This site on an endo-arabinase from Flavobacterium poses a mixed chemical problem: a binder has to cover a patch of tryptophan, isoleucine and leucine side chains while accommodating the lysines, aspartates and small polar residues around it. All structures and effects on binding here are a model's presumably reasonable estimates, not measurements.

Target sequence: MKLKLVLYLIPSLILLSCNSKTDDAQAIKSLLEKESSSWRLGDSKTHAACWHIQPYSKILISTVDGKTLDIPAENIIKPIANSSGGTSINTNYKMSIHDDNAWVSHDEVSIAKDGKKTFSHEIRLLEKINGDWKLVGQSIHAYK

Starting minibinder, 72 residues: DDDIDEVFDELFDIIEELIEEFPNNPEAQNFLYFLLYQLAMFVIEGGSEDDSKKFIKYIIKELEKFMKKFGQ

At the start, the binder's helix 2 lies across the hydrophobic patch, helix 1 runs beside the target strand carrying K67 and L69, and helix 3 meets the target loops around N82 and K113. Each round mutates the current lead, initially this design, and is judged against it.

In round 1, Y37T gives a much poorer predicted binder. The helix 2 tyrosine nestles among target W39, I71, N75 and I76, and without it the model cannot place the binder reliably. Threonine is probably too small to fill that space.

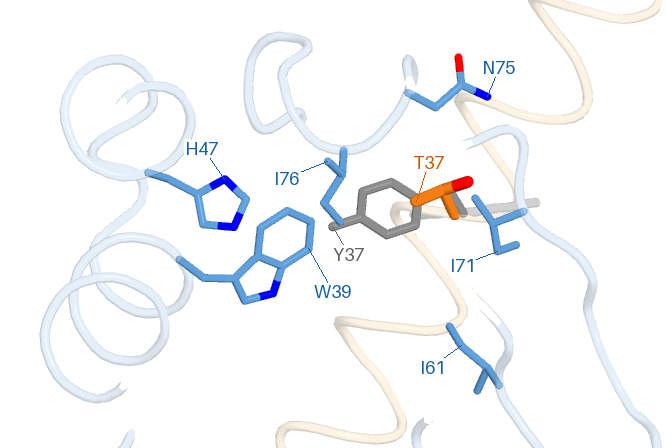
Y37T beside target W39, I71, N75 and I76, with the old side chain gray, the new one orange and target residues blue. Throughout, dashed lines are the polar contacts of just the one model drawn; the text counts only contacts that most of the models share.

Round 2, E45R, is predicted to be strongly deleterious. The helix 2 glutamate hydrogen-bonds to target W39 and S84 and rests against target R40. The variant has no dependable binding mode, plausibly because a long cation suits the neighborhood of R40 poorly.

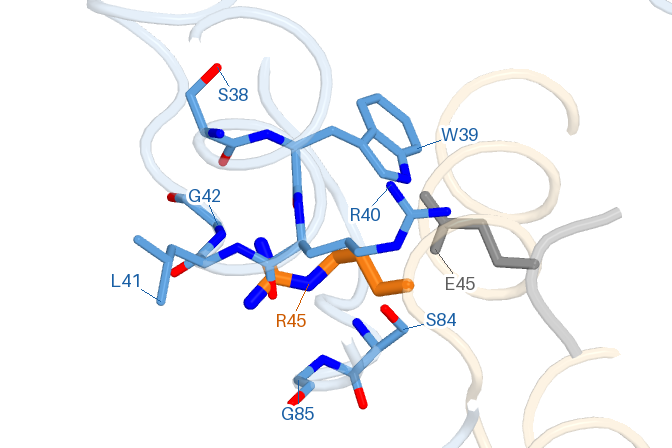
E45R, overlaid on the earlier pose, near target W39, R40 and S84.

With F12H+E45I+S48N in round 3, the modelled interaction gets much weaker. In the lead, F12 on helix 1 covers target K67 and L69, E45 makes its hydrogen bonds, and loop residue S48 touches target D114. The new complex is too uncertain to interpret, and no single mutation can be blamed.

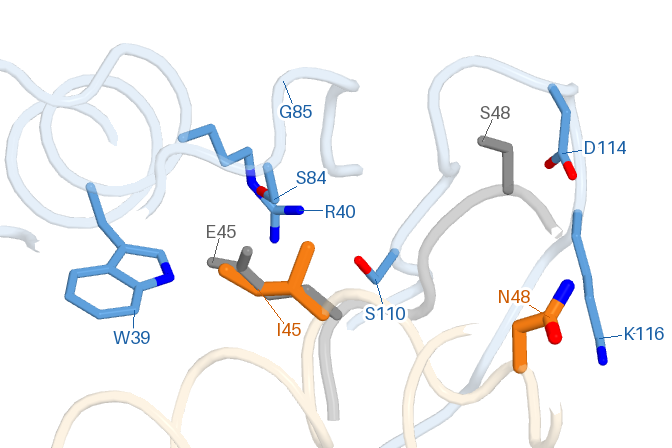
E45I and S48N with target W39, R40, S84 and D114.

E16D, in round 4, leaves the design far less likely to bind, by the model. E16 on helix 1 forms a salt bridge with target K67, whereas the variant finds no convincing placement. Aspartate keeps the charge but is one methylene shorter, so reach may matter.

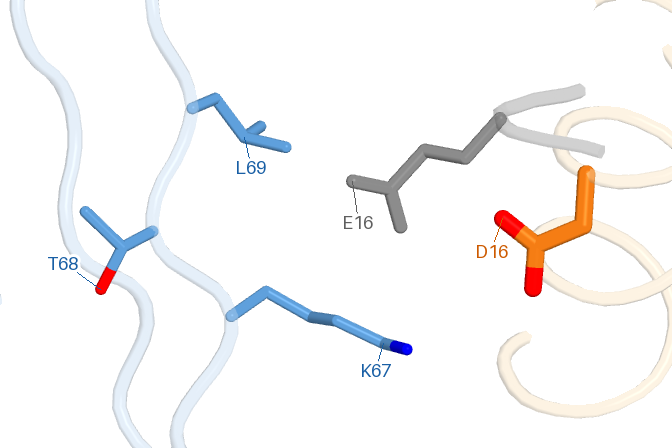
E16D, overlaid on the earlier pose, beside target K67 and L69.

Round 5's V43N is predicted to be neutral, and the lead stays. This helix 2 valine has no consistent target partner, and asparagine only grazes target T63, V64 and T118. Binder Q38 loses its hydrogen bond to the backbone of target A81, with no evident net cost.

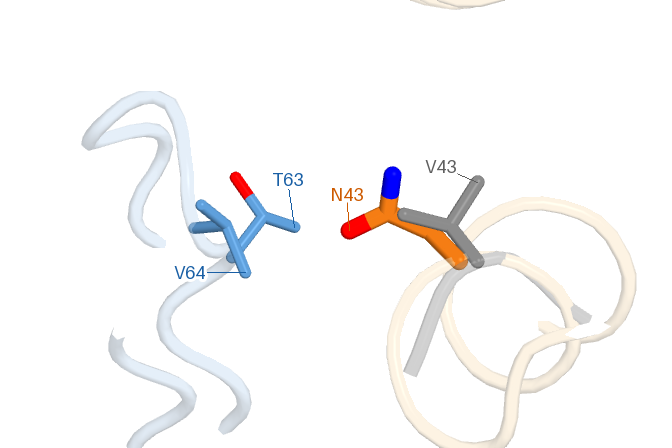
V43N near target T63 and V64.

L36I in round 6 leaves the modelled interaction about the same and is not kept. On helix 2, leucine contacts target L69 and I71, while isoleucine reaches only L69. A similar hydrophobic volume apparently suffices.

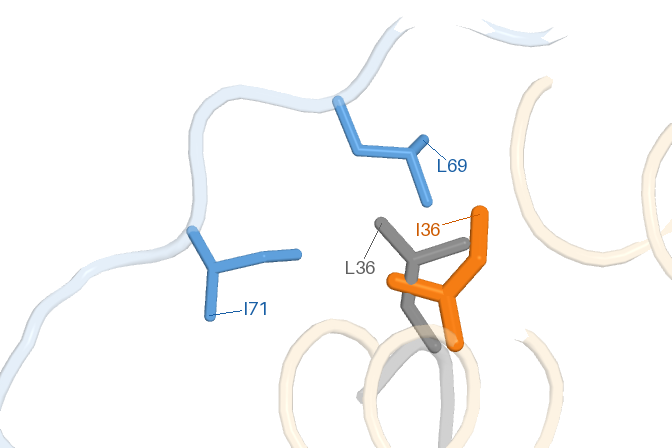
L36I beside target L69 and I71.

Round 7 makes I44Y, a far poorer predicted binder. I44 on helix 2 sits against target I61 and I140, with its backbone hydrogen-bonded to target T118. The variant cannot be placed with confidence, which suggests that the ring is too bulky here.

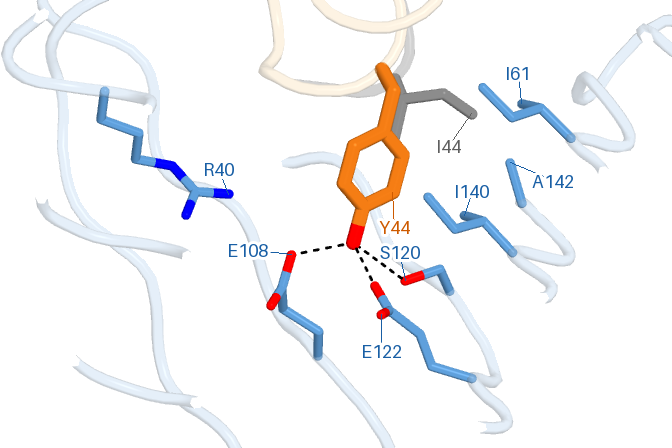
I44Y among target R40, I61, I140 and A142.

In round 8, D13S+Y33R is predicted to be highly deleterious. Serine gives up the helix 1 salt bridge to target K67. On helix 2, arginine keeps tyrosine's contact with target P72 and adds a hydrogen bond to the backbone of target D70. Other helix 2 contacts are both gained and lost, so the missing bridge is only one possible cause.

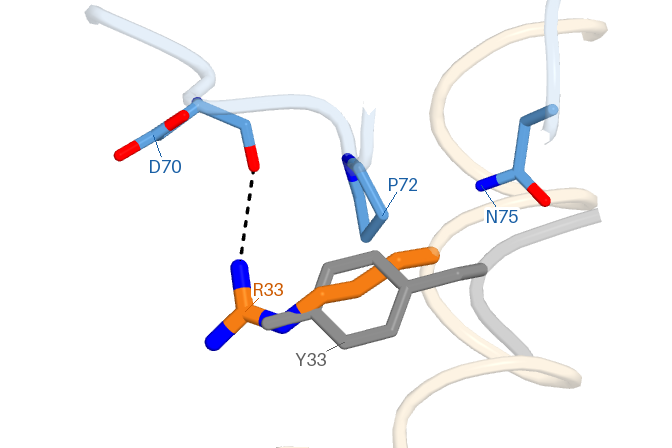
Y33R with target D70, P72 and N75.

I44V+E45T, in round 9, yields a better predicted binder and becomes the current lead. V44 retains target I61 and I140 and also meets T63 and A142. T45 gives up glutamate's side-chain hydrogen bonds but stays against target W39 and R40, and its backbone gains a bond to target S110. Binder M41 now reaches target I61. Smaller side chains may let helix 2 settle closer, though neither mutation is tested alone.

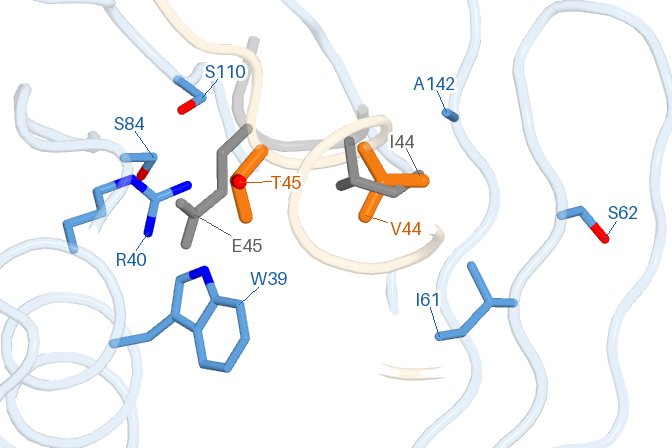
I44V+E45T with target W39, R40, I61, S110 and A142.

The modelled interaction gets much weaker with round 10's F12V+Y33K+F34M. V12 keeps target K67 but lets go of T63 and L69. K33 still touches target P72, and M34 trades target A81 for N75 while keeping K78. Binder L36 loses target I71, and binder Q38 loses target A81. Thinner packing across both helices is a plausible cause.

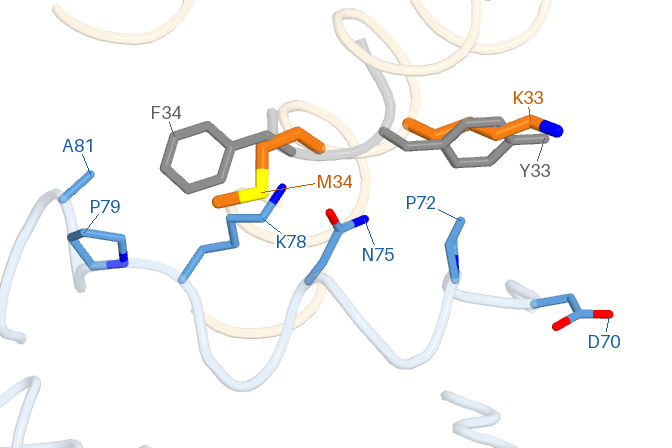
Y33K and F34M near target P72, N75, K78 and A81.

In round 11, D51Q makes binding much less likely, by the model. D51 on helix 3 pairs with target K113, whereas glutamine finds no lasting partner and the binder shifts position. The charge probably helps to orient this lead.

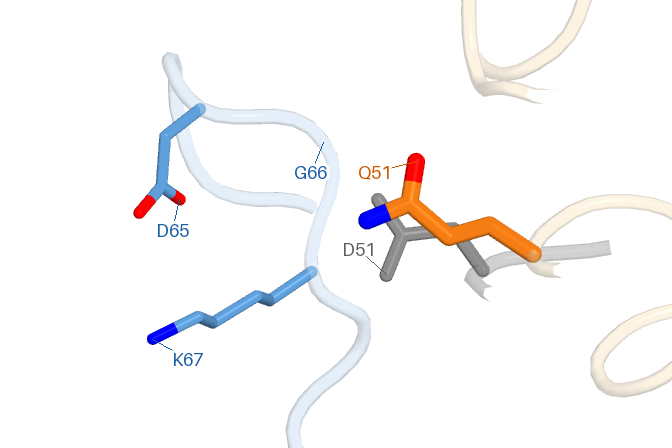
D51Q, with the old binder overlaid on the new pose, and target D65, G66 and K67.

A40M+T45V, round 12, is a much poorer predicted binder. A40 on helix 2 touches only target I61, while methionine extends to target T63, K67 and L69. It may crowd its neighbors, since binder F12 loses target L69, E16 its salt bridge, and L36 target I71. V45 also lacks threonine's hydroxyl and its contact with target R40, so either mutation could be responsible.

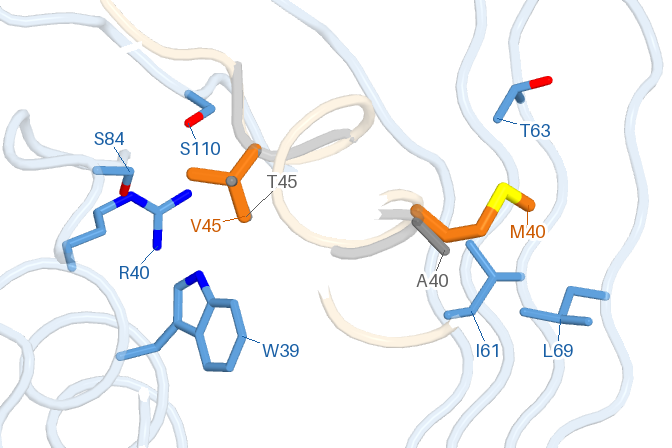
A40M+T45V with target W39, R40, I61, T63 and L69.

Round 13 brings L36F+S48P, predicted to be strongly deleterious. F36 keeps target L69 and I71, and P48 touches target K113 as well as D114, so the local contacts do not explain the drop. Elsewhere, binder Q38 and F42 part from target A81 and S84, perhaps because the larger ring or stiffer loop displaces helix 2.

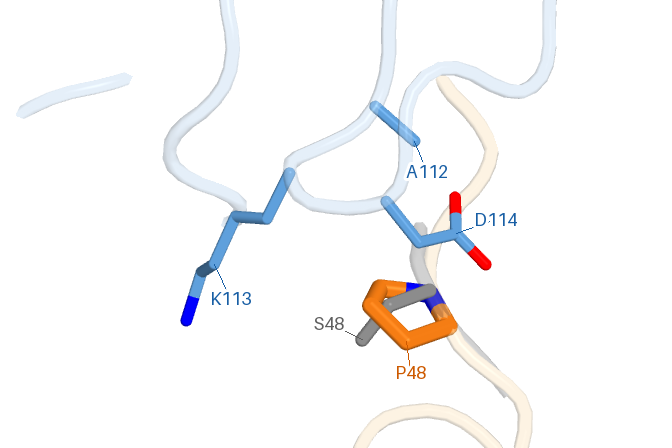
S48P beside target A112, K113 and D114.

D13N in round 14 is predicted to be neutral and is not carried forward. A hydrogen bond to target K67 replaces the salt bridge, and binder T45 loses its backbone bond to target S110. A polar partner for the lysine seems sufficient here, even without charge.

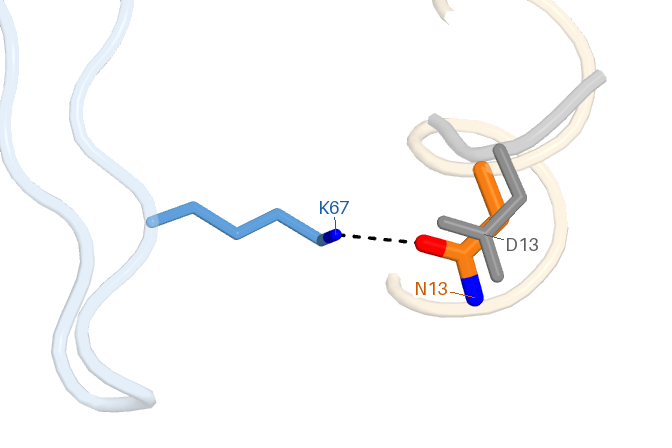
D13N beside target K67.

With F12I+F42H+S48D in round 15, the modelled interaction gets stronger, making this the current lead. I12 holds target K67 and L69 but not T63. On helix 2, F42 lies against target S84, whereas H42 just brushes target N82. D48 remains against target D114, and the backbone of binder F34 gains a hydrogen bond to target N75. Binder V44 and E49 lose contacts, and nothing clearly accounts for the gain.

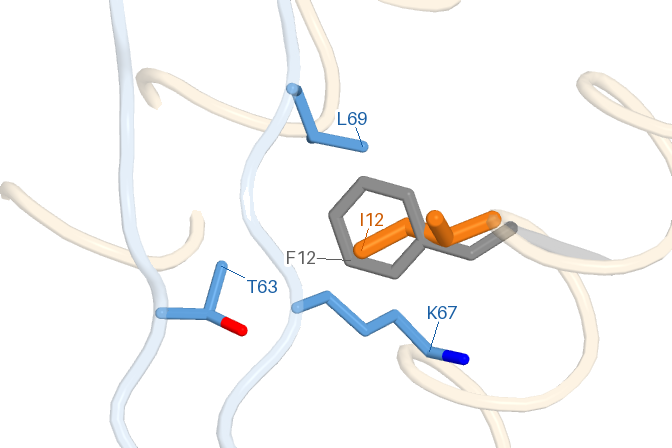
F12I with target T63, K67 and L69.

Round 16's D9S is predicted to be beneficial and is kept. D9 on helix 1 puts a negative charge close to target D65, while serine hydrogen-bonds to both target D65 and K67. Exchanging repulsion for attraction is the likely reason. Binder Y33 also gains target I71, and binder Y37 gains target I59.

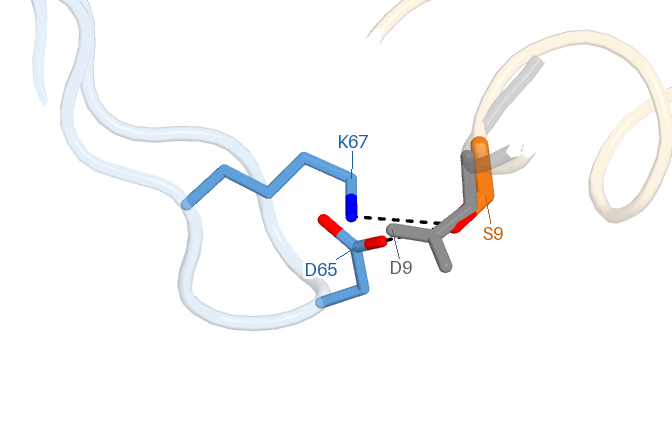
D9S beside target D65 and K67.

The best design overall carries D9S+F12I+F42H+I44V+E45T+S48D and is a far better predicted binder than the start. In its confidently modelled interface, binder D48 forms the salt bridge to target K113, binder H42 and D51 hydrogen-bond to target N82, and binder E16 rests on target L69.

Final sequence: DDDIDEVFSELIDIIEELIEEFPNNPEAQNFLYFLLYQLAMHVVTGGDEDDSKKFIKYIIKELEKFMKKFGQ

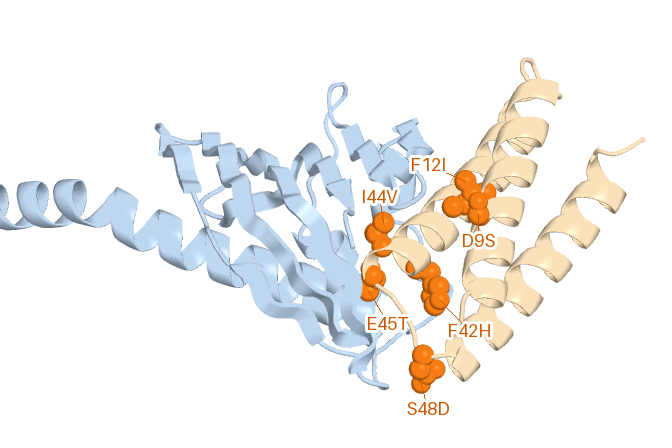
The final complex, with the target pale blue, the binder pale orange and side chains that differ from the start as orange spheres.

For this target, the predictions favor a closely fitted helix 2. A large aromatic at binder position 37 covers target W39, I71 and I76, with M41 alongside and leucine or isoleucine at 36. Compact side chains appear to suit the rest of that face: alanine at 40 and valine at 44 over target I61, and threonine at 45 beside target R40.

Around this core, they favor a sizeable hydrophobic residue at binder position 12, a neutral hydrogen-bonding one at 9 near target D65, aspartate or asparagine at 13 for target K67, glutamate at 16, and acidic residues at 48 and 51 near target K113. They argue against shrinking 37, shortening 16, neutralizing 51, a bulky ring at 44 and arginine at 45. Methionine at 40, a purely hydrophobic residue at 45 and proline at 48 are also suspect, although each is seen only alongside other mutations.